# A nanobody against a cyanobacterial HicB-like antitoxin

The starting design is a nanobody that rests its CDR2 against strands of the target, a HicB-like antitoxin domain-containing protein from Cyanophyceae, while CDR3 lies against a helix.

Target: MVWVYQGAIGLSQPNMGSVQSHHELMKTFTAIVERDSETHLYVGYVPGFPGAHSQGETLDELQENLREVIEMLLEDEEVLFETEFIGTQQIVVQ

Starting nanobody: QVQLQESGGGLVQAGGSLRLSCAASGSISSLSTMGWYRQAPGKQRELLASILASNFKYYADSVKDRFTISRDNAKNTVYLQINSLKPEDTAVYYCNSMQFDGGKKLSSYWGQGTQVTVSS

Residues are numbered sequentially along each chain, not by an antibody scheme. All structures and effects on binding here come from computation, not experiment. Each variant is built on and compared with the incumbent, the best design so far.

## Y58D

Binder Y58, in CDR2, lies against target P50 and H53 and hydrogen-bonds to E82. Can aspartate take its place?

The modelled interface deteriorates sharply. D58 touches only target H53, and probably suffers both from its short reach and from bringing negative charge toward E82.

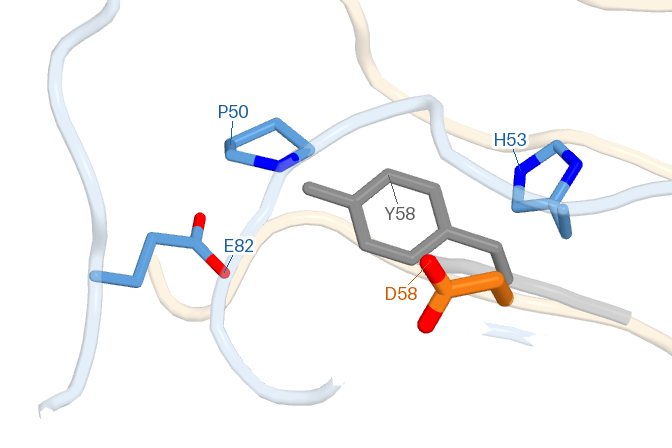
Y58D beside target P50, H53 and E82, with the old side chain gray, the new one orange and target residues blue. In every panel, a dashed line is a polar contact in that particular model; some don't hold up in repeat predictions, and the text doesn't count them.

## N55P

Binder N55, in CDR2, only grazes target E38. What does proline do here?

It is predicted to diminish binding greatly, and no reliable pose emerges. Proline restricts the backbone and lacks an amide hydrogen, so it may distort the loop.

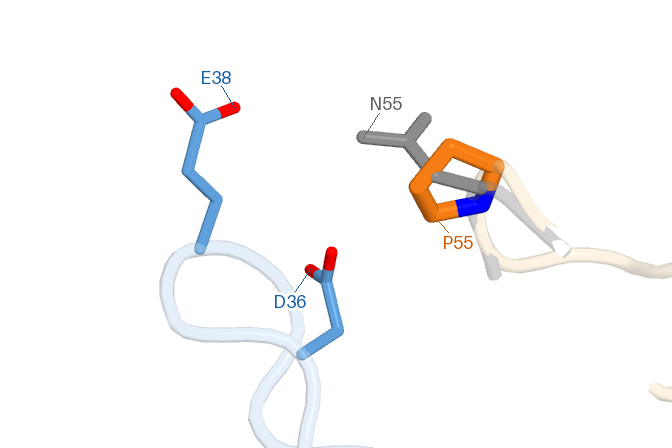
N55P near target D36 and E38.

## F100R

In CDR3, binder F100 rests on N65 and E68 of the target helix. How does arginine compare?

The replacement is predicted to boost binding, and this variant becomes the incumbent. R100 meets target E64, hydrogen-bonds to N65 and forms a salt bridge with E68. A positive, polar side chain seems to suit this acidic surface better than a ring.

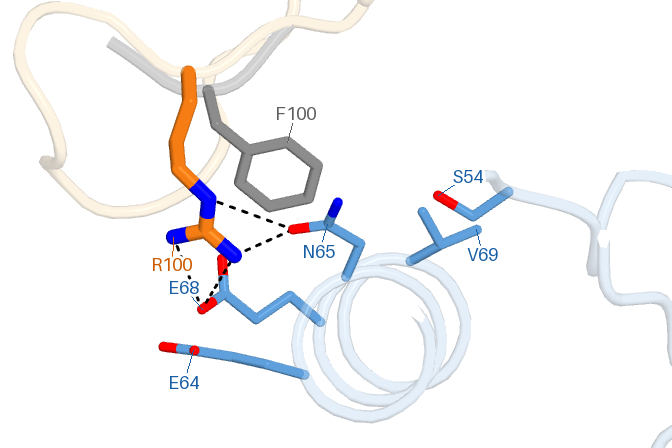
F100R with target S54, E64, N65, E68 and V69.

## S108R

Binder S108, also in CDR3, just brushes target M72. What follows from an arginine here?

The change is predicted to be neutral and is not kept. R108 lies on target M72 and pairs with E77, while binder S32 loses a backbone hydrogen bond to target Q55. Gain and loss may cancel.

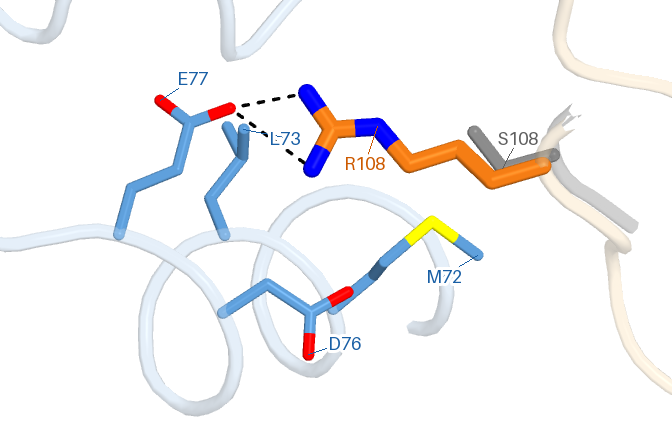
S108R with target M72, L73, D76 and E77.

## A53T, M98F and R100L

Binder A53 makes a backbone hydrogen bond to target Q55, M98 contacts target M72, and R100 engages E64, N65 and E68. What if they become threonine, phenylalanine and leucine?

This variant is expected to be a weaker binder. T53 adds contacts with target L41 and Q55, and F98 stays on M72, but L100 touches only N65. The lost salt bridge is a plausible cause, though not an isolated one.

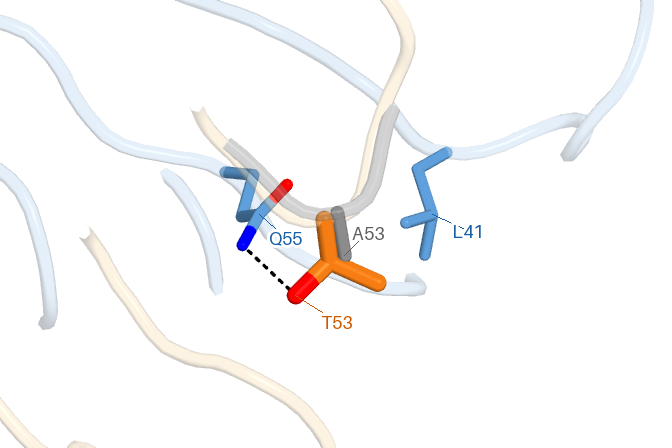
A53T beside target L41 and Q55.

## S54N, F56L and L106I

Binder S54 touches target D36, L41 and Q55; F56 covers target V43, Y45 and H53; L106 lies along N65 and E68. How do asparagine, leucine and isoleucine fare?

Together they are predicted to be deleterious. N54 trades the backbone bond to target Q55 for a hydrogen bond to D36, L56 reaches only V43, and binder Y58 loses P50 and E82. I106 keeps its contacts and adds M72, so the trouble probably lies in CDR2.

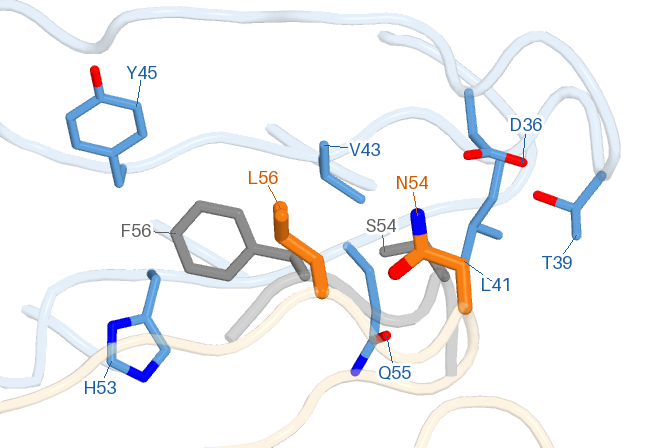
S54N and F56L with target D36, T39, L41, V43, Y45, H53 and Q55.

## A53T, F56H and S108R

Binder A53 bonds to target Q55, F56 spans target V43, Y45 and H53, and S108 skims M72. What do threonine, histidine and arginine do together?

The modelled interface improves, and all three pass into the new incumbent alongside R100. T53 hydrogen-bonds to target Q55, H56 keeps the ring's contacts while adding a hydrogen bond to target H53, and R108 forms a salt bridge with D76. These polar pairings may add up, but no single replacement can claim the credit.

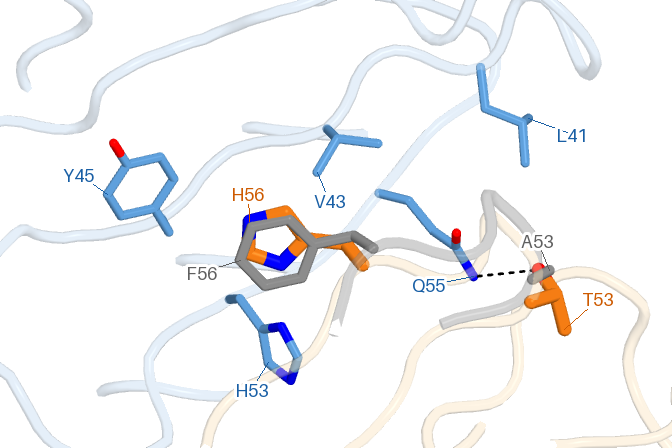
F56H and A53T with target L41, V43, Y45, H53 and Q55.

## T53L, H56I and R108I

Binder T53, H56 and R108 make polar links to target Q55, H53 and D76, respectively. Can aliphatic side chains serve instead?

Predicted binding falls steeply. L53 keeps just a backbone bond to target Q55, I56 touches only V43, and I108 rests on M72. Hydrophobic contact apparently cannot repay the lost polar links and ring packing.

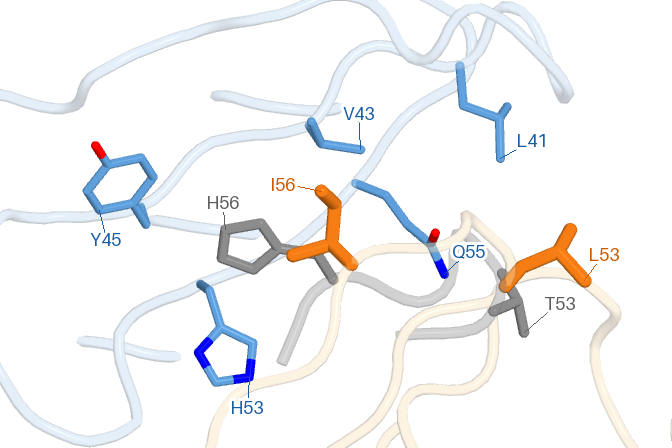
H56I and T53L with target L41, V43, Y45, H53 and Q55.

## S30I, L31Q and S50A

In CDR1, binder S30 grazes target Q55, while L31 contacts L41 and bonds to Q55 through the backbone. In CDR2, S50 hydrogen-bonds to target H53. What happens with isoleucine, glutamine and alanine?

The set is predicted to diminish binding. The nanobody adopts another pose, with I30 and Q31 making no stable contact and A50 against target M72. Losing footholds in both loops may explain the shift.

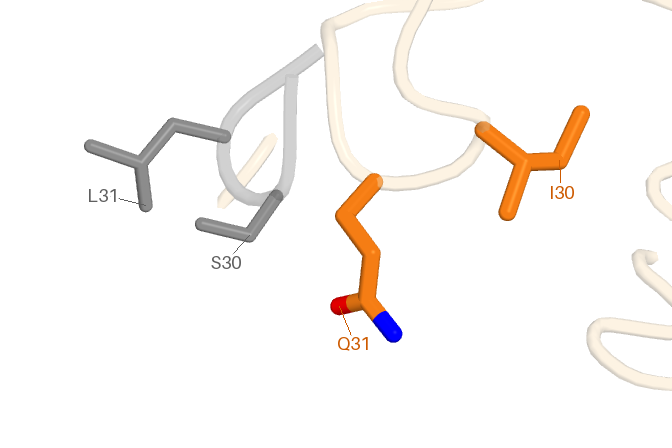
L31Q and S30I, with the old binder laid onto the new pose and no target residue near enough to draw.

## S50A

Binder S50 sits against target H53 and hydrogen-bonds to it. What does alanine do on its own?

The modelled interface deteriorates. A50 scarcely reaches target H53, which suggests that the serine hydroxyl matters.

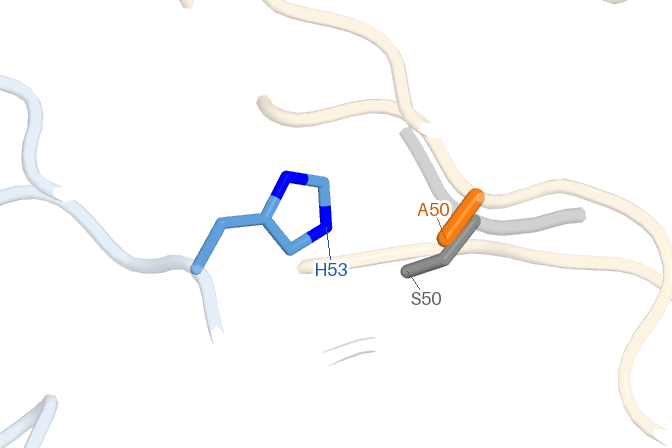
S50A beside target H53.

## L31I, S54I and R108Q

Binder L31 and S54 both hydrogen-bond to target Q55, and R108 pairs with D76. Will two isoleucines and a glutamine suit these sites?

A much weaker binder is expected. I31 newly reaches target E57 and I54 spreads over D36, T39, L41 and V43, but neither bonds to Q55, and Q108 makes no salt bridge. Broader packing again seems a poor exchange for polar links.

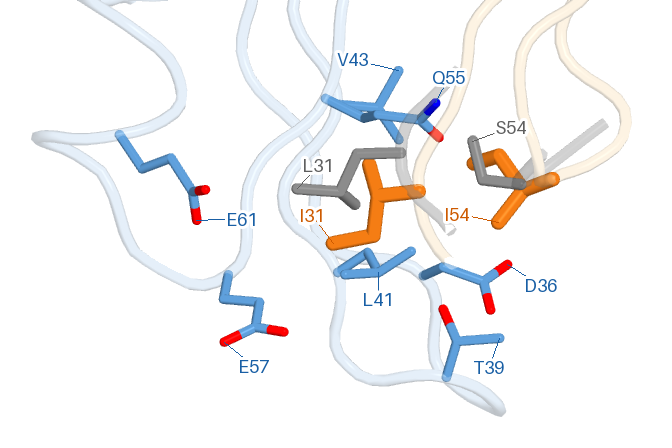
S54I and L31I with target D36, T39, L41, V43, Q55, E57 and E61.

## S54T, Y58T and S107H

Binder S54 contacts target D36 and Q55, Y58 meets P50, G51 and E82, and S107 in CDR3 brushes M72. What comes of two threonines and a histidine?

Predicted binding is about unchanged, so the incumbent stays. T54 retains a hydrogen bond to target Q55, T58 finds one to the G51 backbone, and H107 remains peripheral. Keeping both hydroxyls may be why the set is tolerated.

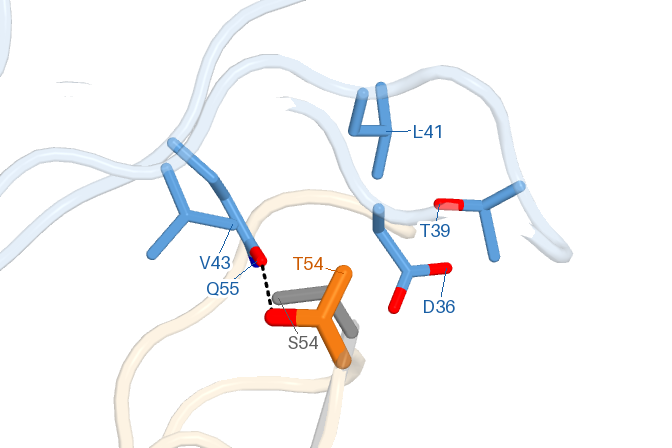
S54T with target D36, T39, L41, V43 and Q55.

## Y58F, R100S and R108D

Binder Y58 hydrogen-bonds to target E82, R100 now pairs with both E64 and E68, and R108 with D76. How do phenylalanine, serine and aspartate compare?

They are predicted to be strongly deleterious. F58 shifts to target Y45 and H53, S100 hardly touches N65, and D108 lies on M72. The arginines' salt bridges are gone, and nearby target acids may repel the aspartate.

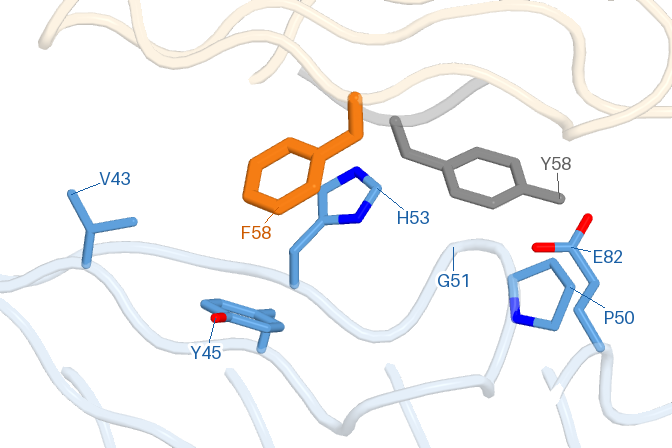
Y58F with target V43, Y45, P50, G51, H53 and E82.

## S50I, T53F and H56L

Binder S50 and H56 hydrogen-bond to target H53, and binder T53 to target Q55. What if all three turn hydrophobic?

The modelled interface deteriorates markedly. I50 meets target G51, F53 touches T39 with only a backbone bond to Q55, and L56 contacts just V43. Both hydrogen bonds to target H53 vanish, a likely part of the cost.

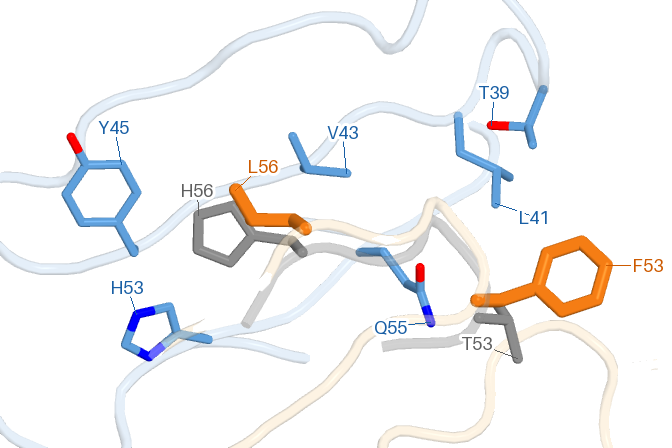
H56L and T53F with target T39, L41, V43, Y45, H53 and Q55.

## S30Q, T53Y and Y58F

Binder S30 skims target Q55, T53 hydrogen-bonds to it, and Y58 bonds to E82. What do glutamine, tyrosine and phenylalanine bring?

They are predicted to diminish binding substantially. Q30 stays marginal, Y53 bonds to target Q55 only through the backbone, and F58 moves onto target Y45 and H53. Binder H56 loses its hydrogen bond, perhaps crowded by that ring.

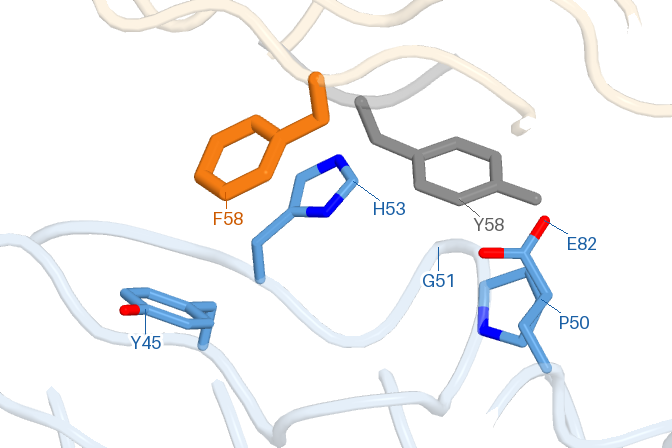
Y58F with target Y45, P50, G51, H53 and E82.

## Y58F

Binder Y58 lies along target P50 and G51 and hydrogen-bonds to E82. What happens when only its hydroxyl is removed?

This variant is expected to be a weaker binder. F58 again settles on target Y45 and H53, and binder H56 loses contact with Y45. The hydroxyl probably holds the ring in place. The smaller penalty here suggests that the accompanying replacements also hurt in the earlier F58 variants.

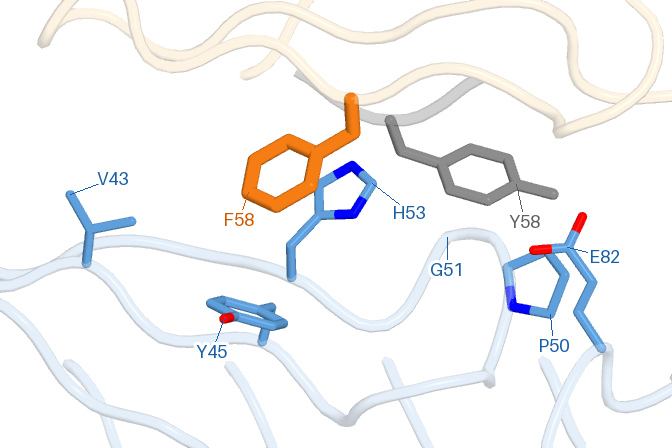
Y58F with target V43, Y45, P50, G51, H53 and E82.

## L31I, L52R and S54R

Binder L31 contacts target L41 and Q55, L52 lies along target H53, S54 and Q55, and binder S54 meets target D36 and Q55. Can these sites take an isoleucine and two arginines?

Predicted binding drops drastically, leaving no trustworthy pose. The arginines may be too bulky against the strands, but no contacts are available to show it.

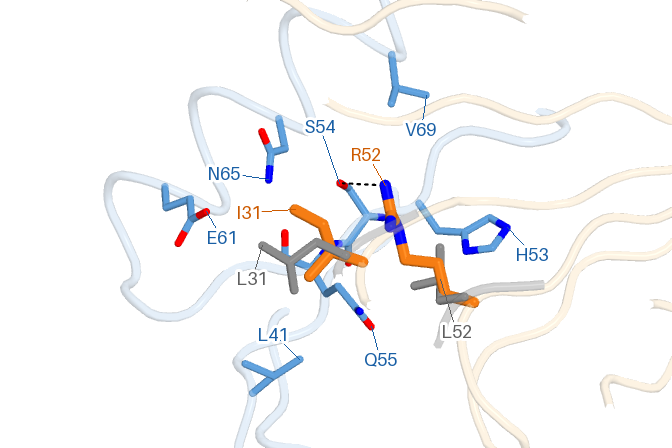
L52R and L31I with target L41, H53, S54, Q55, E61, N65 and V69.

## What this target wants

The best design carries A53T, F56H, F100R and S108R. Its interface is confidently modelled, and it is predicted to bind far better than the starting nanobody.

Final nanobody: QVQLQESGGGLVQAGGSLRLSCAASGSISSLSTMGWYRQAPGKQRELLASILTSNHKYYADSVKDRFTISRDNAKNTVYLQINSLKPEDTAVYYCNSMQRDGGKKLSRYWGQGTQVTVSS

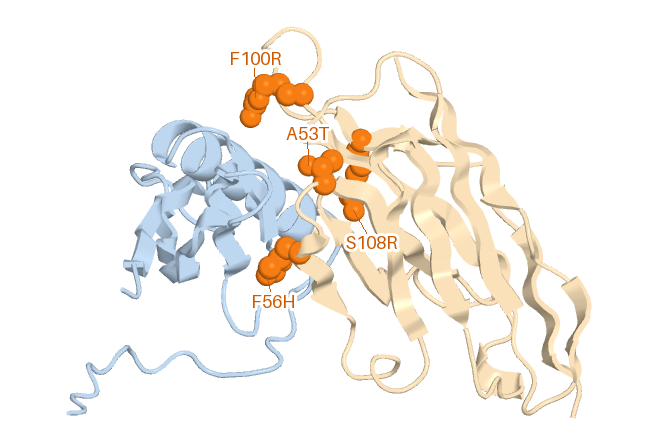
The final complex, with the target pale blue, the binder pale orange and side chains that differ from the start as orange spheres.

Against the strands, the predictions favor a CDR2 rich in hydrogen bonds: serine at binder position 50 for target H53, small hydroxyl-bearing residues at 53 and 54 for target Q55, and a ring at 56, with histidine offering a further bond. Binder position 58 appears to want a hydroxyl, from tyrosine or possibly threonine. Binder L31 and L52 supply packing around target Q55, though neither is tested alone.

Against the helix, they favor arginine at binder position 100, facing target E64 and E68, with M98 and L106 covering target M72. Arginine at 108 reaches target D76, but is predicted to be neutral when introduced alone.

The predictions argue against proline at binder position 55, alanine at 50, and aspartate or phenylalanine at 58. Combined replacements also caution against bulky residues at 52 to 54, aliphatic ones at 56, and trading polar links for hydrophobic contact.